Designing an antibody Fv against a biotin-requiring enzyme

The target is a biotin-requiring enzyme from Schwartzia succinivorans, possibly just one domain of it: MRRIYLAAALLILTAAGGLLWRCMPVPVNAVVGGKVTWVIPKGSEVREGSELVRISTLTGGEIAAARSKTEGTVSEVCVREGDSIVSGAVVVRIDKK

The starting design, numbered sequentially along each chain: VH: EVQLQQSGGELAKPGASVKMSCKSSGYTFTDYPMHWAKQAAGAGLEWIGYIFPDNGAAAYNAAFKGKATLAADKSSSTAYMAAAALTSEDSAVYYCARLYDGETSYWGQGTTLTVSS VL: DVLMTQAPLTLPVSLGDQASISCRSSQALENEDYKNFLEWYLQKPGQSPALLIYKNSNRASGVPDRFSGSGSGTDFTLKISRVEAEDLGVYYCFQALLDPPTFGGGTKLEIK

All structures and binding effects here are computed, not measured.

Would we regret ordering heavy-chain Y50E + A59F? Probably, since predicted binding gets worse. The binder's Tyr50 and Ala59 both rest against target Val86, and the variant cannot be placed reliably. A charge beside this hydrophobic side chain may be costly, or phenylalanine may crowd it.

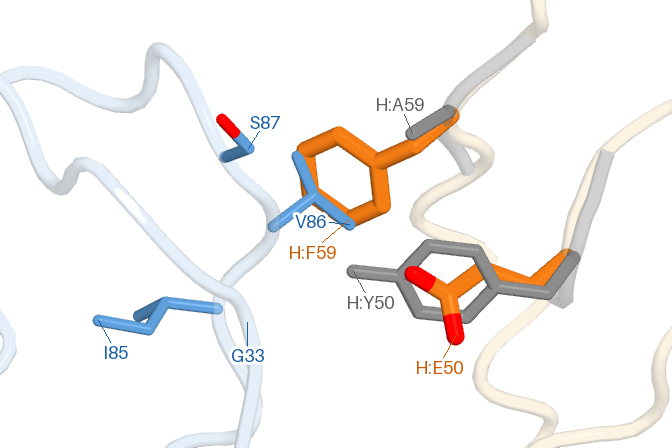
Heavy-chain Y50E + A59F, overlaid on the earlier pose near target Val86 and Ser87, with old side chains gray, new ones orange and target residues blue. These views use one predicted model apiece and draw its polar contacts as dashes; only those that persist from model to model count as bonds in the text.

Does binding rise after heavy-chain D54P + D101N? No, it is predicted to fall sharply, leaving the pose uncertain. The binder's Asp54 hydrogen-bonds to target Ser84, while its Asp101 only grazes target Leu58 and Thr59. Proline cannot supply that bond and may distort the loop, making it the likelier culprit.

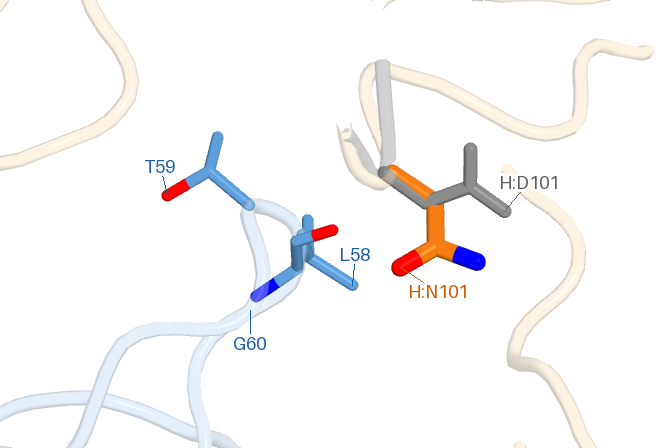
Heavy-chain D101N, overlaid on the earlier pose near target Leu58, Thr59 and Gly60.

Is binding enhanced by heavy-chain F52L + G102R? No, it is greatly diminished in the prediction, and no dependable pose emerges. The binder's Phe52 covers target Gly34, Ser84, Ile85 and Val86, a patch leucine may be too small to span. Arginine also adds bulk and charge where glycine just skims target Leu58 and Thr59.

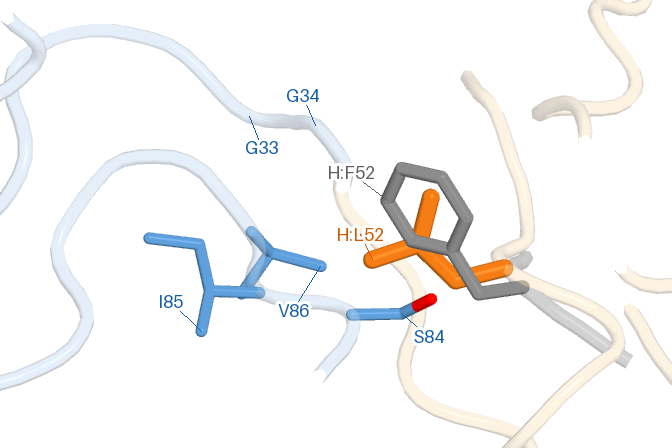
Heavy-chain F52L near target Gly34, Ser84, Ile85 and Val86.

Would heavy-chain D101N + light-chain D99E lose grip on the target? No, the modelled grip tightens. Light-chain Asp99 contacts and hydrogen-bonds to target Ser87. Glutamate, one carbon longer, still touches Ser87, reaches target Val32 and hydrogen-bonds to the backbone of target Gly33. Heavy-chain Asn101, now neutral, settles against target Thr59. Either change could contribute, and both are carried forward.

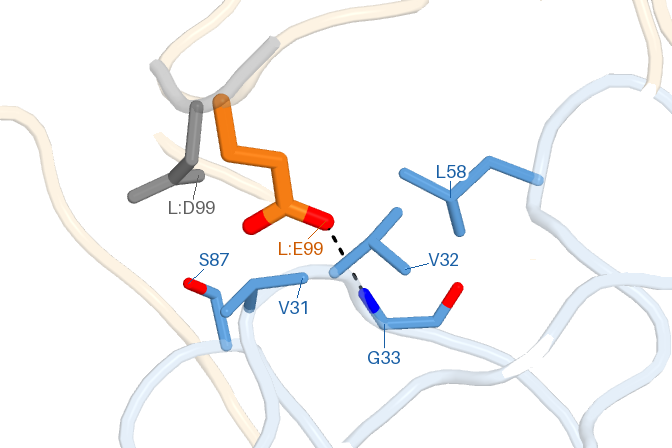
Light-chain D99E near target Val32, Gly33 and Ser87.

What should we expect from heavy-chain A57V + light-chain E30D? Binding is likely impaired relative to the best design so far. Heavy-chain Val57 meets target Val86 more fully than alanine does, but the pose shifts and heavy-chain Phe52 loses Val86, perhaps crowded out. Light-chain position 30 has no steady contact either way, although the salt bridge to target Arg67 passes from light-chain Glu32 to Asp33.

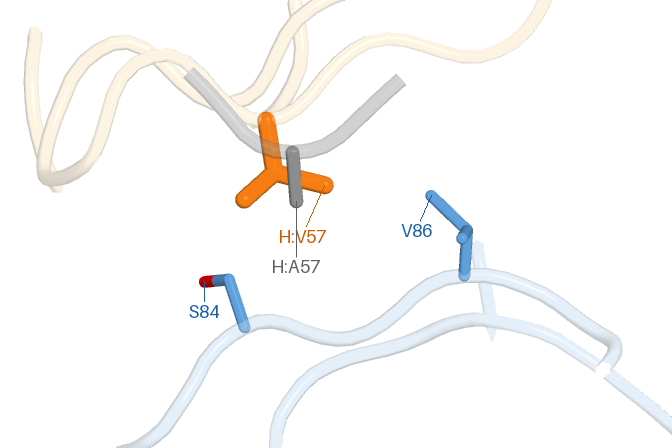
Heavy-chain A57V near target Ser84 and Val86.

Does heavy-chain P33M + light-chain E32L affect binding? It seems to: predicted binding weakens greatly, with no trustworthy pose. Heavy-chain Pro33 lies against target Leu58, where methionine may fit poorly. Light-chain Glu32, despite sitting near the like-charged target Glu51, forms a salt bridge with target Arg67 and a hydrogen bond to the backbone of target Ala64. A leucine side chain can make neither.

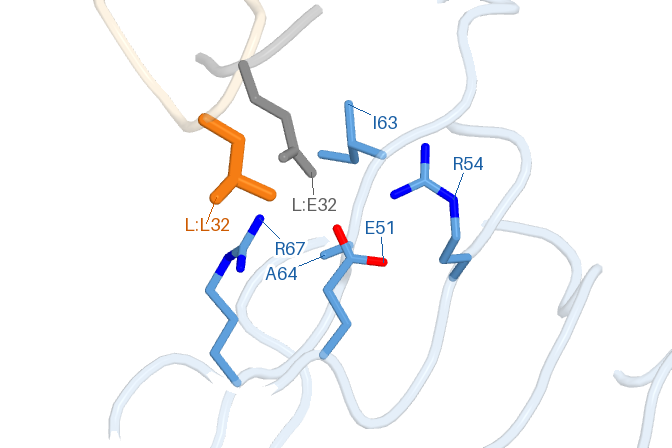
Light-chain E32L, overlaid on the earlier pose near target Glu51, Ala64 and Arg67.

Would heavy-chain Y50R + G102I be a regrettable order? Probably, as computed binding is far worse and the pose is unresolved. The binder's Tyr50 now touches both Leu58 and Val86 of the target, nonpolar surfaces that seem ill suited to arginine. Isoleucine may also crowd the spot where the binder's Gly102 brushes target Thr59.

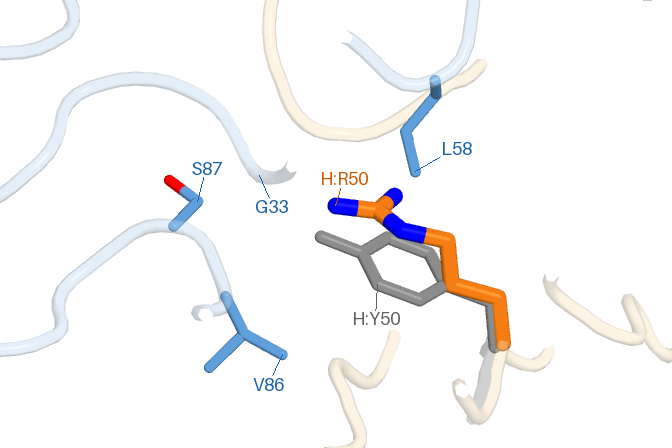
Heavy-chain Y50R, overlaid on the earlier pose near target Leu58 and Val86.

Does binding go up with light-chain Y34R + E99T? No, the prediction drops steeply, and the binder has no clear placement. Its Tyr34 leans on target Gly61, and its Glu99 reaches target Val32, Gly33 and Ser87. Threonine is probably too short for that reach, while arginine brings positive charge to the loop facing target Arg67.

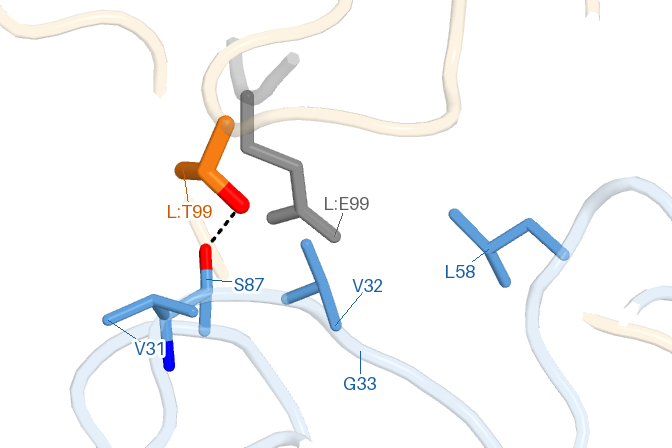
Light-chain E99T near target Val32, Gly33 and Ser87.

Does heavy-chain P33T + light-chain E32P enhance binding? No, modelled binding is much diminished. Heavy-chain Thr33 keeps proline's contact with target Leu58, but light-chain Pro32 only grazes target Arg67, giving up the salt bridge and the hydrogen bond to target Ala64. Heavy-chain Tyr50 also loses target Val86. Both replacements of light-chain Glu32 remove its charge, which suggests the acid matters, though neither comes alone.

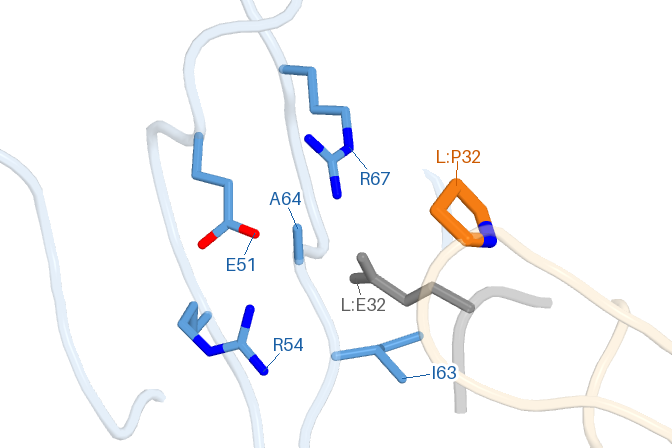
Light-chain E32P near target Ile63, Ala64 and Arg67.

Would light-chain E30D + P101L loosen the grip? No, it is predicted to tighten. Light-chain Leu101 lightly touches target Leu58, where proline has no steady contact, and heavy-chain His35 joins it, plausibly enclosing that leucine better. Light-chain Asp30 stays off the target, yet light-chain Asp33 gains a salt bridge to target Arg67, and light-chain Glu32 no longer sits close to target Glu51. Both shifts also accompany the earlier E30D variant, hinting at an indirect effect on the loop. The pair joins the best design so far.

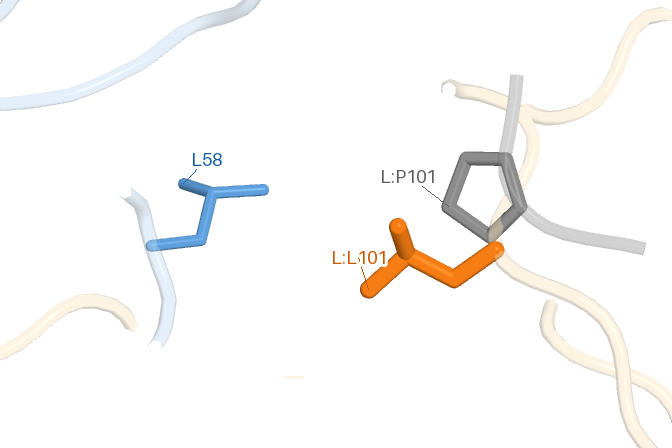
Light-chain P101L near target Leu58.

What is the expected outcome of heavy-chain Y100F + light-chain L97R? Binding is likely impaired severely, and the pose is in doubt. Heavy-chain Tyr100, only skirting target Leu58 and Thr59, loses just a hydroxyl. Light-chain Leu97 nestles against target Val32 and Thr57, so putting a charge there looks the more disruptive change.

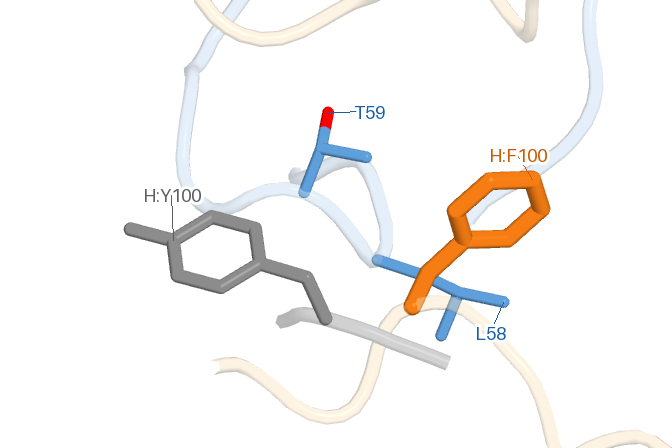
Heavy-chain Y100F near target Leu58 and Thr59.

Does heavy-chain A58M + light-chain A96S make a difference? Apparently so: computed binding weakens. Heavy-chain Met58 only brushes target Val86, as alanine does. Light-chain Ala96 fits against target Thr59 and hydrogen-bonds to it through its own backbone, whereas serine loses the bond and most of the contact. Heavy-chain Pro33 and His35 also lose target Leu58, suggesting that this snug region tolerates little disturbance.

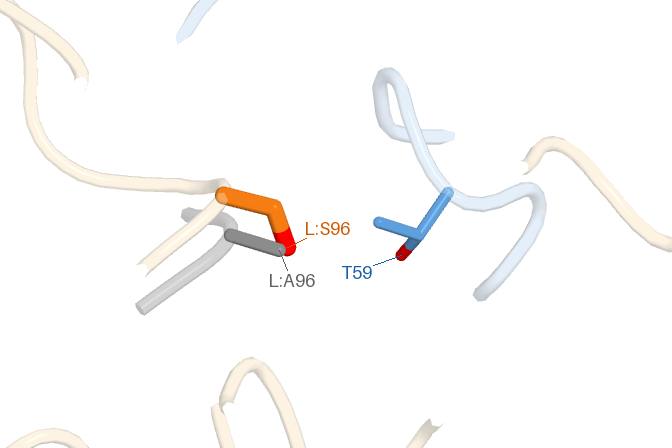
Light-chain A96S near target Thr59.

Would we be sorry to order heavy-chain Y50W + light-chain L101D? Probably; predicted binding is far worse, with no settled pose. Tryptophan may be too large for tyrosine's place against target Leu58 and Val86. Aspartate, meanwhile, puts a charge where light-chain Leu101 offers Leu58 a hydrophobic neighbor.

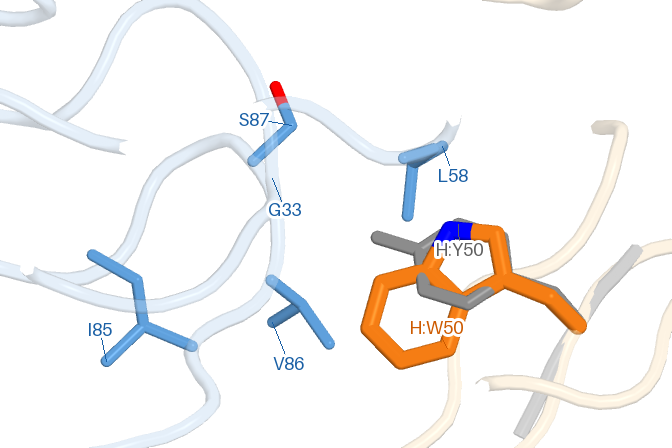
Heavy-chain Y50W, overlaid on the earlier pose near target Leu58 and Val86.

Does binding rise with heavy-chain P33W + F52Y? No, it falls a long way in the model, and the placement becomes unreliable. The binder's Pro33 and Phe52 both touch target Leu58, and Phe52 also covers target Gly34, Ser84 and Val86. Enlarging both may overfill the space.

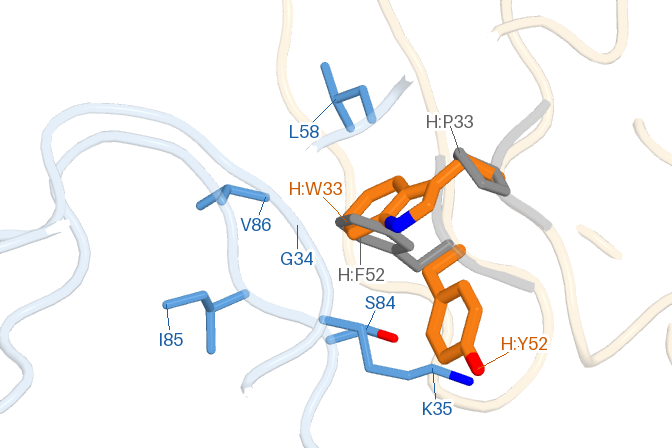
Heavy-chain P33W + F52Y, overlaid on the earlier pose near target Gly34, Leu58, Ser84 and Val86.

Is binding enhanced by heavy-chain H35F + A59Y? No, it is predicted to diminish. The binder's Tyr59 keeps alanine's contact with target Val86 and adds Ser87, but its Phe35 loses histidine's contact with target Leu58. Heavy-chain Asn101 also loses hydrogen bonds to the backbone of target Leu58 and Gly60. The added surface apparently cannot repay these losses.

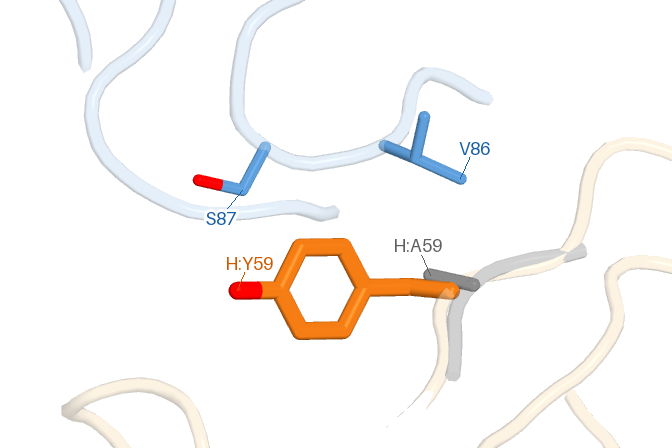
Heavy-chain A59Y near target Val86 and Ser87.

Would light-chain F37P + L97Y lose grip? Yes, the modelled grip loosens greatly. The binder's Phe37 rests on target Thr57, while proline makes no steady contact. Its Tyr97 meets target Ile63 in place of leucine's partners, Val32 and Thr57. Uncovering Thr57 from both positions plausibly explains the loss.

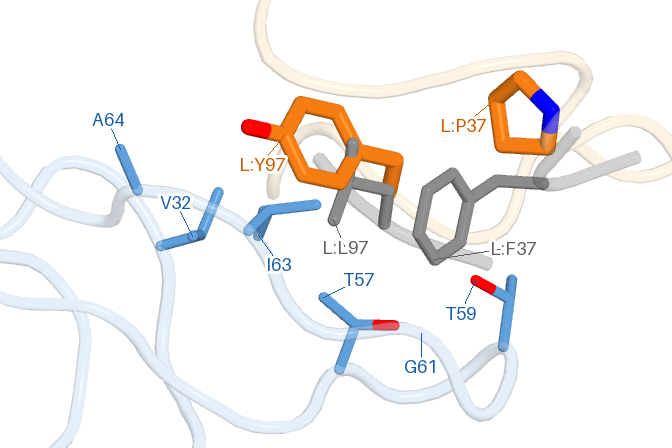
Light-chain F37P + L97Y near target Val32, Thr57 and Ile63.

What should we expect from heavy-chain T104L + light-chain N56V? Binding is likely improved over the best design so far, and both changes are kept. Neither position touches the target steadily, before or after. Elsewhere, heavy-chain His35 gains a hydrogen bond to the backbone of target Leu58, and heavy-chain Tyr100 closes onto target Leu58 and Thr59, while heavy-chain Asn101 gives up several contacts. The loops may be rearranging, but the contacts do not show why.

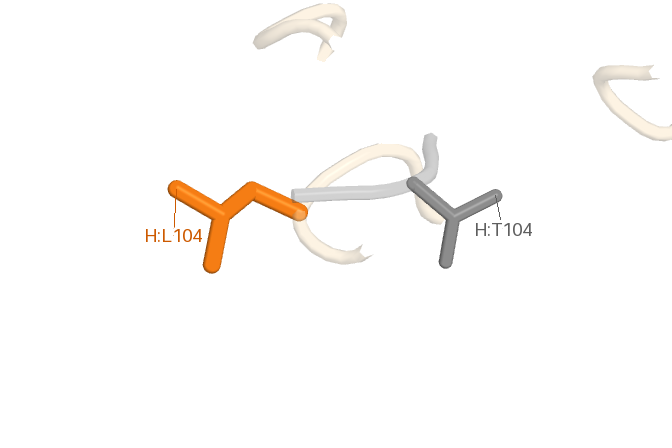
Heavy-chain T104L, with no target residue close enough to draw.

The best design overall carries heavy-chain D101N + T104L and light-chain E30D + N56V + D99E + P101L. It is predicted to bind far better than the start, with a confidently modelled interface: VH: EVQLQQSGGELAKPGASVKMSCKSSGYTFTDYPMHWAKQAAGAGLEWIGYIFPDNGAAAYNAAFKGKATLAADKSSSTAYMAAAALTSEDSAVYYCARLYNGELSYWGQGTTLTVSS VL: DVLMTQAPLTLPVSLGDQASISCRSSQALDNEDYKNFLEWYLQKPGQSPALLIYKVSNRASGVPDRFSGSGSGTDFTLKISRVEAEDLGVYYCFQALLEPLTFGGGTKLEIK

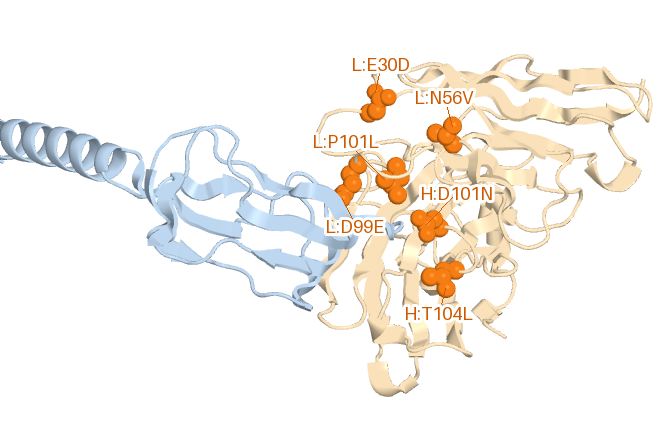
The final complex, with the target pale blue, the binder pale orange and side chains that differ from the start as orange spheres.

So what does this target want? Because the changes come in pairs, each preference is an inference. The predictions favor a close, uncharged fit around target Leu58 and Val86: compact heavy-chain Pro33 and Ala59, aromatic Tyr50 and Phe52, and His35, which also hydrogen-bonds to the Leu58 backbone. They favor heavy-chain Tyr100 and Asn101 and a small light-chain Ala96 at target Thr59, with hydrophobic light-chain Phe37 and Leu97 covering target Thr57 and Ile63.

Around that core, they favor polar partners: heavy-chain Asp54 and Asn55 for target Ser84, acidic light-chain Glu32 and Asp33 for target Arg67, and the longer light-chain Glu99 for target Gly33 and Ser87. They disfavor putting charges into the hydrophobic contacts, enlarging residues that already fit, removing those acids, and placing proline where a side chain is already holding the target.